# Editing a nanobody against a WGR domain-containing protein

The target is a WGR domain-containing protein from Methylobacterium tardum, and the sequence here may be just one domain of it. All structures and outcomes below are computed predictions, not laboratory measurements.

Target sequence: MQSQCVTYRVLERLDGRFDIEVTGTNGFTVQREGFTSVTEADAALRDLRAALSIRRWHLVPQGGPALA

Starting nanobody: QVQLQESGGGLVQAGGSLRLSCAASGRTSSTYNMGWFRQAPGKEREFVATINLGSGSTYYTDSVKGRFTISRDNAKNTVYLQMNSLKPDDTAVYYCAAYNLDWIVKGLEDFYDYWGQGTQVTVSS

The predicted pose of the binder on its target:
Amino acid sequence: MQSQCVTYRVLERLDGRFDIEVTGTNGFTVQREGFTSVTEADAALRDLRAALSIRRWHLVPQGGPALA
Amino acid sequence: QVQLQESGGGLVQAGGSLRLSCAASGRTSSTYNMGWFRQAPGKEREFVATINLGSGSTYYTDSVKGRFTISRDNAKNTVYLQMNSLKPDDTAVYYCAAYNLDWIVKGLEDFYDYWGQGTQVTVSS
Repeated sequence: MQSQCVTYRVLERLDGRFDIEVTGTNGFTVQREGFTSVTEADAALRDLRAALSIRRWHLVPQGGPALA
Repeated sequence: QVQLQESGGGLVQAGGSLRLSCAASGRTSSTYNMGWFRQAPGKEREFVATINLGSGSTYYTDSVKGRFTISRDNAKNTVYLQMNSLKPDDTAVYYCAAYNLDWIVKGLEDFYDYWGQGTQVTVSS
């Protein structure tokens, strides 16, 4: 059984809030909207990362580490 | 410990409409999201729609966008799926499902902790 990486991206709103969207290889998505602070987002990402890691999926930022 | 009970399934002609209901009971305050999956004979169960019970944000699979609407009545702990412009391809057992993560999860049933028994929807051509 193979670990997978899934990526997230940050989508900034005009009102200063932002959304986070996660996309997996099987067409599934996970998202949460309306974050008002980085602290709120970090807490939500930790909860999501824990839920994903039980299923051996690893959450990384979109773009990921550079190949070089 | 949440129990989910679907209702509203049945036989309908193509182009017709049905409204499914899913009533939640038990410790419903710990449930953040409710949604619908469906399974046609011989196929894998697939995601249809989900709604966040706090924010009201909704998500749909592409094949039902514009035809299906998920909605909620938090006072009744009930979620609805209004299905319009039904096609024979919509024929399936429809399952209500729920989970406790405050993220919208589309397409990944392993995150859904609670499931109903299913209600049959049959769309005749």

The site combines target strands, notably F28 to E33, with a helical stretch carrying A44, L48, A51, L52 and R55. The nanobody meets it mainly through its CDR3 loop. Binder W103 lies between strand and helix, while binder I104 and K106 form backbone hydrogen bonds with target Q31 and T29.

Numbering runs sequentially along each chain, not by an antibody scheme. Every edit is to the binder's CDR3, and each round is compared with the reference, the best design so far.

## Round 1

Q: Is the L108T variant predicted to be a stronger or weaker binder than the starting design?

A: Stronger, and it becomes the reference. Leucine rests against target F28 and W57, whereas the smaller threonine keeps only F28. Binder D110 now reaches W57, L101 reaches target L48 and F111 reaches target V30, though binder Y59 leaves target Q31. The shorter side chain may let the loop settle more closely.

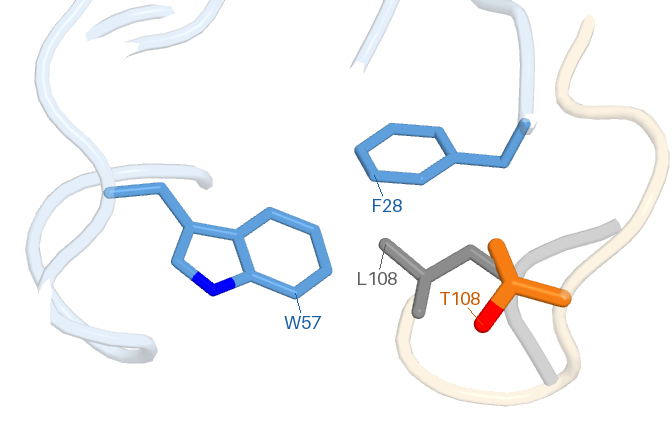
L108T beside target F28 and W57, with the old side chain gray, the new one orange and target residues blue. Dashes in these pictures mark polar contacts in a single prediction; only those that persist from model to model count as bonds in the text.

## Round 2

Q: Compare the L101F variant with the reference: which is expected to bind more tightly?

A: The reference, so leucine stays. Leucine lies against L48 and A51 on the target helix, but phenylalanine only grazes L48. Binder W103 also loses its hydrogen bond to the backbone of target A44. The rigid ring probably fits this surface less well.

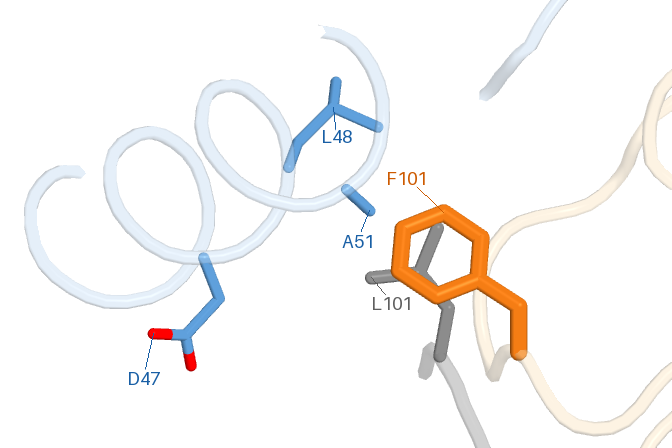
L101F with target D47, L48 and A51.

## Round 3

Q: How is predicted binding affected by I104R?

A: Positively, and the edit is carried forward. Both residues make the same backbone hydrogen bond with target Q31, and binder W103 loses its bond to target A44, so the contacts do not explain the gain. A flexible, charged side chain may suit the polar surroundings of Q31 and E33.

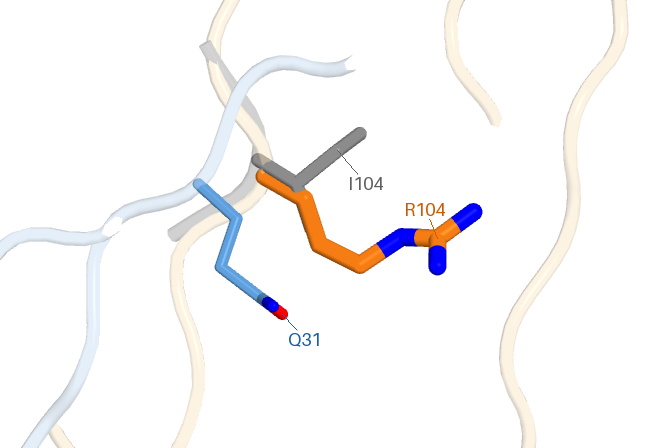
I104R next to target Q31.

## Round 4

Q: Would the binder be expected to bind better or worse after R104Y?

A: Much worse, so arginine remains. Tyrosine keeps the backbone bond and leans on target Q31, and binder W103 regains its bond to target A44, while binder F111 loses target F28. These shifts hardly account for so large a drop, though the ring lacks arginine's charge and flexibility.

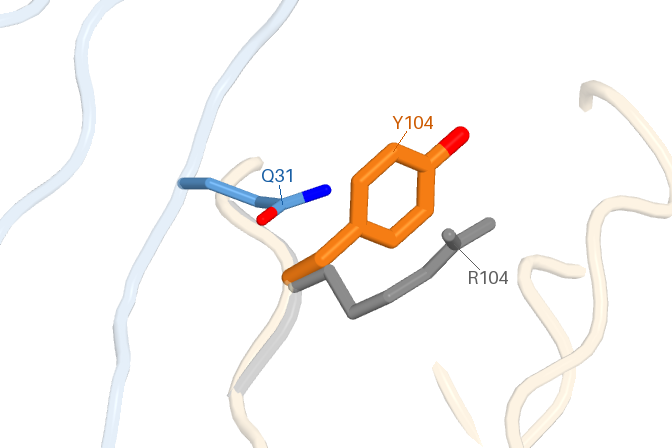
R104Y next to target Q31.

## Round 5

Q: What happens to modelled binding if we go with L101F now that R104 is in place?

A: It gets much weaker, and the edit is dropped. Phenylalanine contacts target L48 but gives up A51. Binder R104 and K106 both add contacts with target Q31, which apparently cannot offset a poorer fit on the helix.

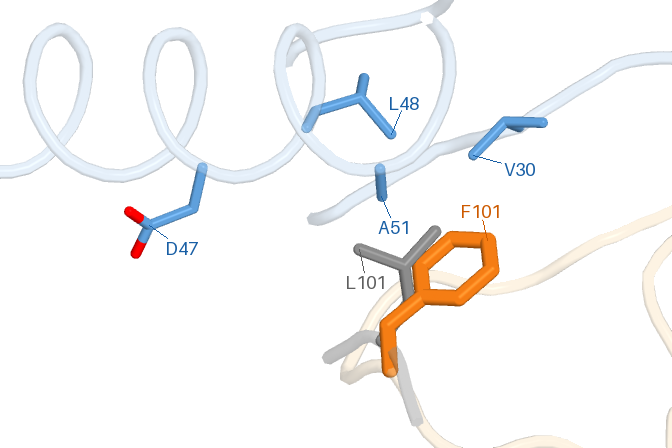
L101F with target V30, D47, L48 and A51.

## Round 6

Q: Is the D113F variant a stronger or weaker binder than the reference in the prediction?

A: Far weaker, so aspartate is kept. D113 forms a salt bridge with target R55, whereas phenylalanine can only lie against it. Binder L101 also loses target L48. R104 gains a hydrogen bond to target Q31 and a salt bridge with E33, but losing the charge pair at R55 seems to matter more.

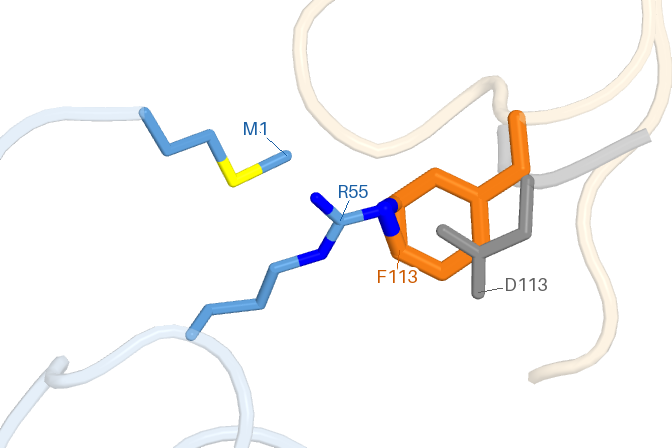
D113F with target M1 and R55.

## Round 7

Q: Compare the variant carrying L101F and F111L with the reference: which is predicted to bind more tightly?

A: The reference does, and the pair is set aside. F101 keeps target L48 and A51 this time. L111 retains target L52, R55 and W57 but loses F28 and V30, while binder K106 gains a hydrogen bond to target Q31. The setback is smaller than with L101F alone on this reference, hinting that F111L softens it.

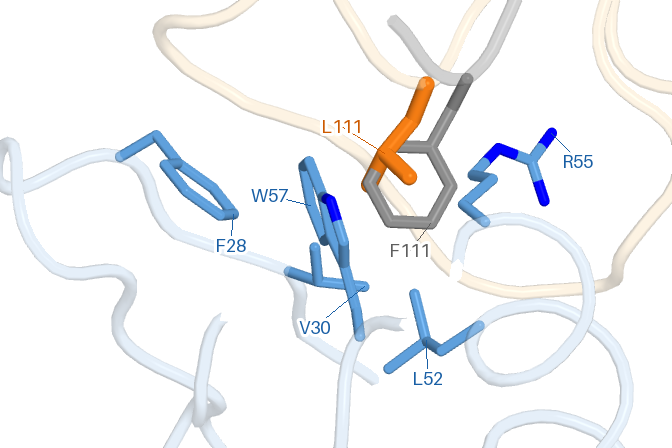
F111L among target F28, V30, L52, R55 and W57.

## Round 8

Q: How is computed binding affected by T108D?

A: Very negatively, so threonine stays. T108 rests on target F28, but the aspartate variant cannot be placed on the target with confidence. A carboxylate is costly to strip of water and probably makes a poor neighbor for that aromatic ring.

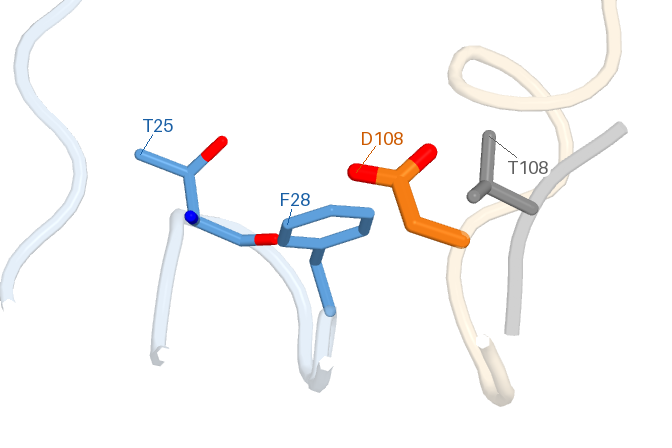
T108D near target T25 and F28.

## Round 9

Q: Would the binder be predicted to bind better or worse after K106R and F111L together?

A: Better, and both edits enter the reference. R106 keeps lysine's backbone hydrogen bond with target T29. L111 stays against target R55 and W57, giving up F28, V30, L52 and a backbone hydrogen bond to R55.

Meanwhile, binder R104 gains a hydrogen bond to target Q31 and a salt bridge with E33. A shift of the loop that favors these polar contacts could explain the gain, but neither edit can be credited alone.

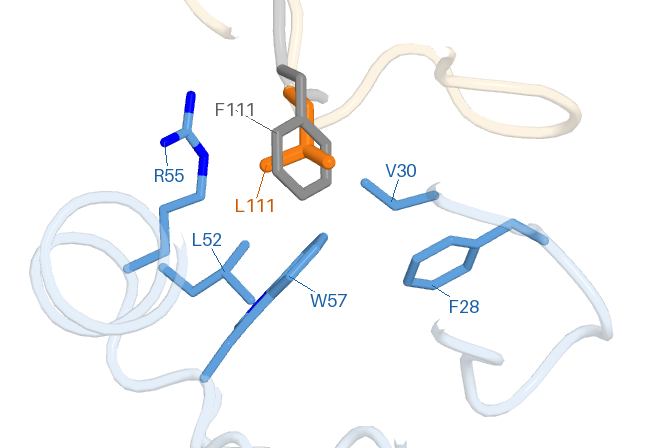
F111L with target F28, V30, L52, R55 and W57.

## Round 10

Q: What happens to predicted binding if we go with T108Y?

A: It becomes much weaker, and the reference stands. Threonine sits against target F28, while the tyrosine variant has no reliable modelled position. Together with the leucine and aspartate results, this suggests a spot that prefers a small, uncharged side chain.

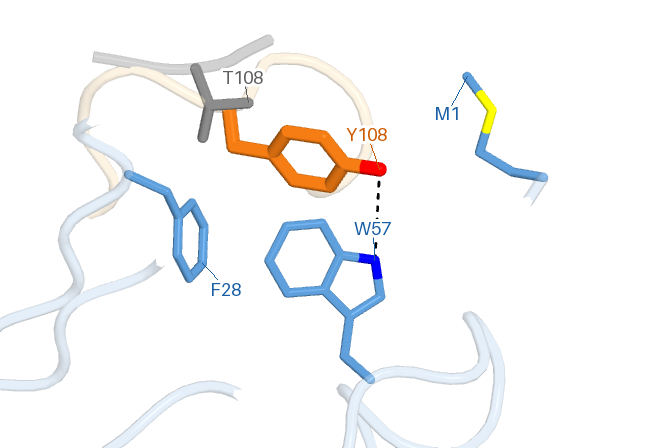
T108Y near target M1, F28 and W57.

## Round 11

Q: Is the D110K variant expected to be a stronger or weaker binder than the reference?

A: Weaker, so D110 is retained. Lysine still contacts target W57 and adds a backbone hydrogen bond to R55, but binder R104 loses its side-chain hydrogen bond to target Q31. Turning a negative charge positive so close to R55 may be unfavorable.

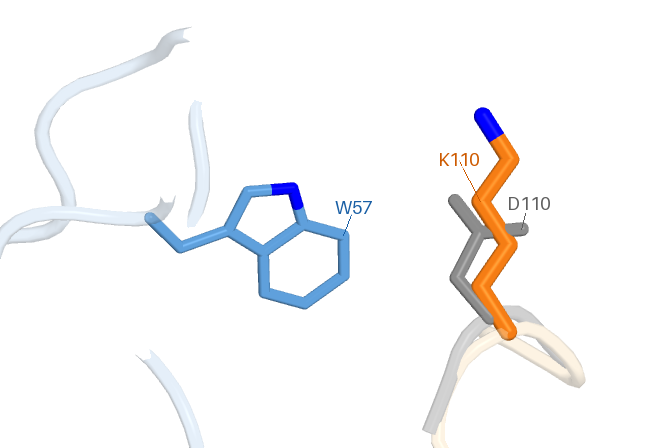
D110K beside target W57.

## Round 12

Q: Compare the variant carrying D110K and D113F with the reference: which binds more tightly in the model?

A: The reference, by a wide margin, and neither edit is kept. In the reference, D110 touches target W57 and D113 pairs with R55. Without these acids, no dependable binding arrangement emerges. Each edit has already fared poorly alone, and together they plausibly leave R55 facing the wrong charge.

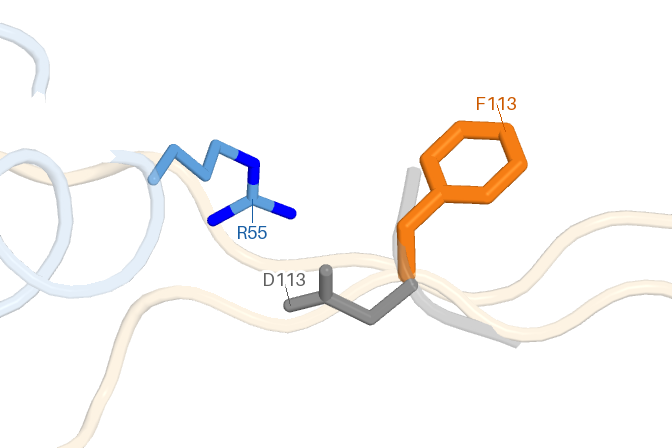
D113F near target R55, with the variant laid onto the earlier design's pose.

## Round 13

Q: How is modelled binding affected by D113W?

A: It suffers badly, and aspartate stays. Tryptophan lies against target R55 in place of the salt bridge, and binder L111 loses its own contact with R55. Aromatic rings can pair well with arginine, but here neither tryptophan nor phenylalanine appears to replace the negative charge.

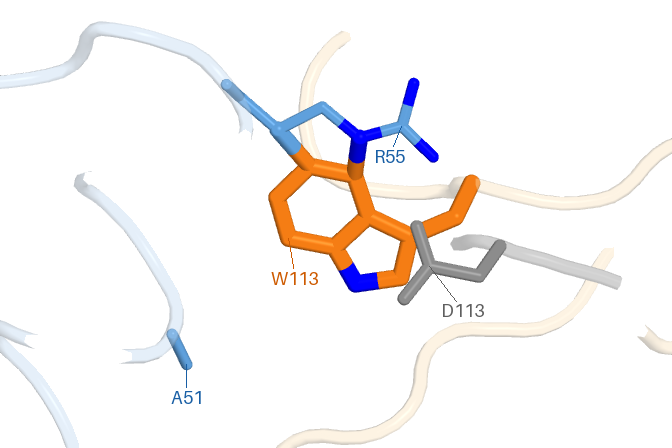
D113W with target A51 and R55.

## Round 14

Q: Would predicted binding be better or worse after W103H?

A: Far worse, so tryptophan is kept. W103 spans target I20, V30, Q31 and R32 on the strands and A44 and L48 on the helix. With histidine, the binder's placement becomes uncertain. The smaller, more polar ring probably cannot fill this largely hydrophobic pocket.

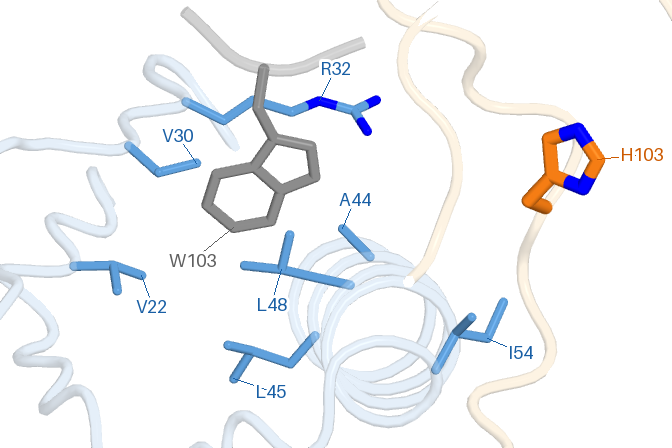
W103H among target V22, V30, R32, A44, L45, L48 and I54, with the variant laid onto the earlier design's pose.

## Round 15

Q: What is expected to happen to binding if we go with R106K and D113F?

A: It weakens sharply, and the reference is unchanged. R106 bonds to target T29 through its backbone and D113 pairs with target R55, but the variant yields no trustworthy complex to compare. Lysine makes the same backbone bond in earlier designs, so D113F is the likelier cause, though R106K is not tested alone.

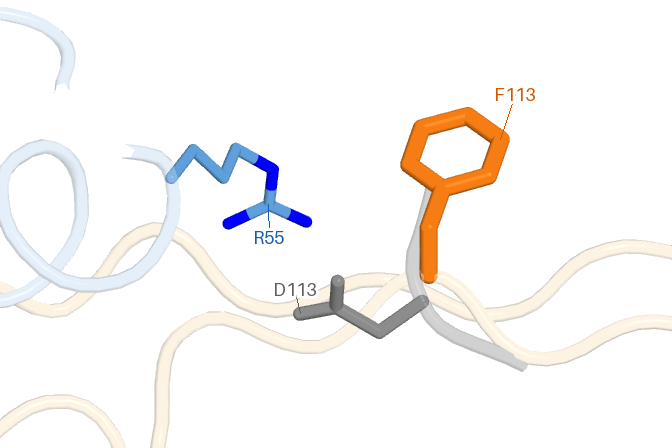
D113F beside target R55, with the variant laid onto the earlier design's pose.

## Round 16

Q: With L101F and D110K, is the variant predicted to be stronger or weaker than the reference?

A: Much weaker, and both edits are discarded. F101 keeps target L48, while K110 keeps W57 and adds a backbone hydrogen bond to R55. Binder W103 gains target L45, but R104 loses its side-chain hydrogen bond to target Q31. These modest changes explain little, although each edit is also unfavorable alone.

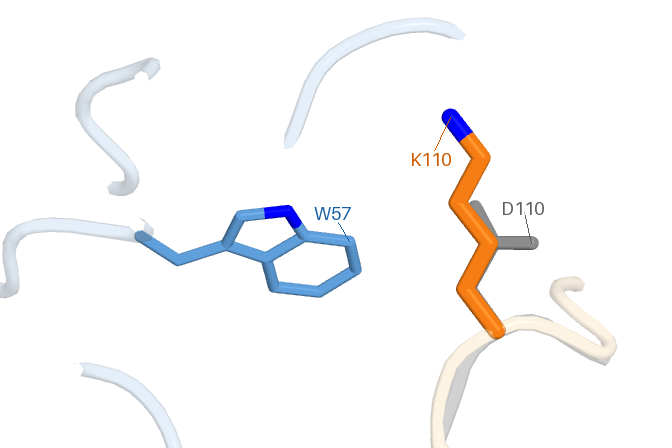
D110K next to target W57.

## Round 17

Q: Compare the variant carrying G107S and L111V with the reference: which is computed to bind more tightly?

A: The reference, by far, so it stays. G107 only brushes target F28, and L111 lies against target R55 and W57. The variant finds no convincing position on the target. Serine may restrict a turn that needs glycine, or valine may be too short, but the effects cannot be separated.

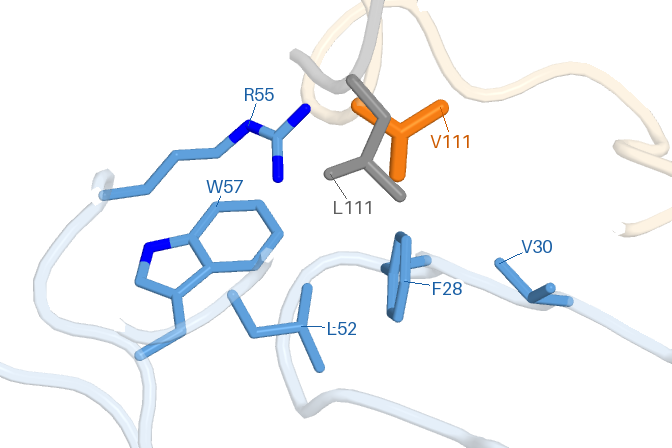
L111V among target F28, V30, L52, R55 and W57.

## Round 18

Q: How is predicted binding affected by D102S?

A: Negatively, so aspartate remains. D102 hardly contacts target R32, whereas serine rests against it and forms a hydrogen bond. Binder L101 gains target A51, and W103 gains target F35 and a bond to the A44 backbone. These additions do not explain the decline, which may reflect lost electrostatic attraction to R32.

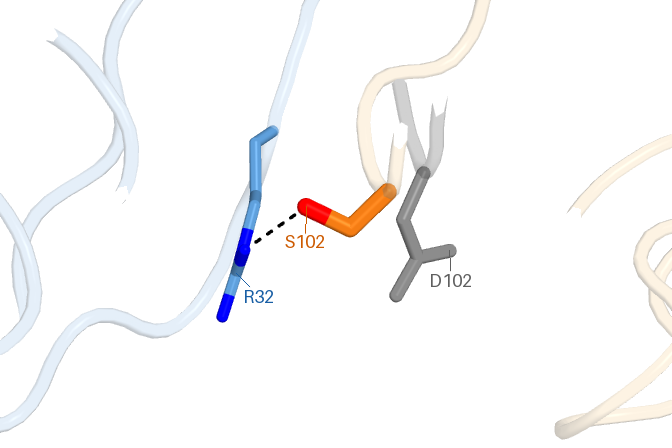
D102S beside target R32.

## The final design

The best design is the reference from round 9, carrying I104R, K106R, L108T and F111L. It is predicted to bind far better than the starting nanobody, with a confidently modelled interface.

Final nanobody: QVQLQESGGGLVQAGGSLRLSCAASGRTSSTYNMGWFRQAPGKEREFVATINLGSGSTYYTDSVKGRFTISRDNAKNTVYLQMNSLKPDDTAVYYCAAYNLDWRVRGTEDLYDYWGQGTQVTVSS

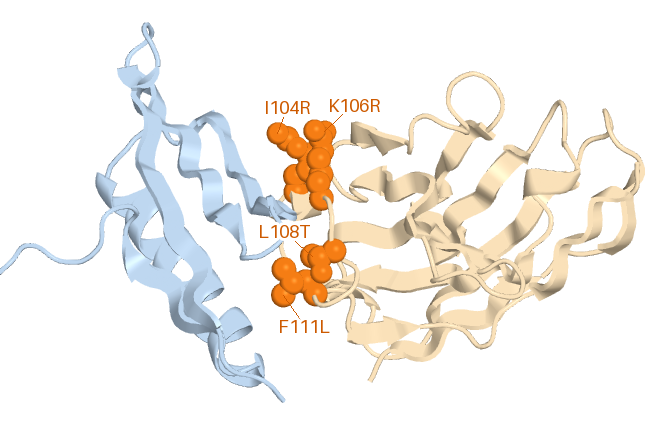
The whole final complex, with the target pale blue, the binder pale orange and side chains that differ from the start as orange spheres.

## What this target wants from a binder

The predictions favor a large hydrophobic anchor, binder W103, between the target's strands and helix. Beside it, binder L101 covers target L48 and V105 covers target V30. Binder positions 104 and 106 hold the target strand through backbone hydrogen bonds to Q31 and T29. Arginine does best of the residues tried at 104, where it can also reach target Q31 and E33.

Near target F28, the models prefer a small, uncharged threonine at binder 108. Binder L111 against target R55 and W57 is favored in combination with R106. Acids are preferred at binder 102, 110 and especially 113, which forms the salt bridge with target R55.

The predictions argue against aromatic rings at binder 101, 104, 108 and 113, histidine at 103, aspartate at 108, lysine at 110, serine at 102, and G107S combined with L111V. Extra contacts alone are a poor guide here, since several variants gain them and are still predicted to bind less well.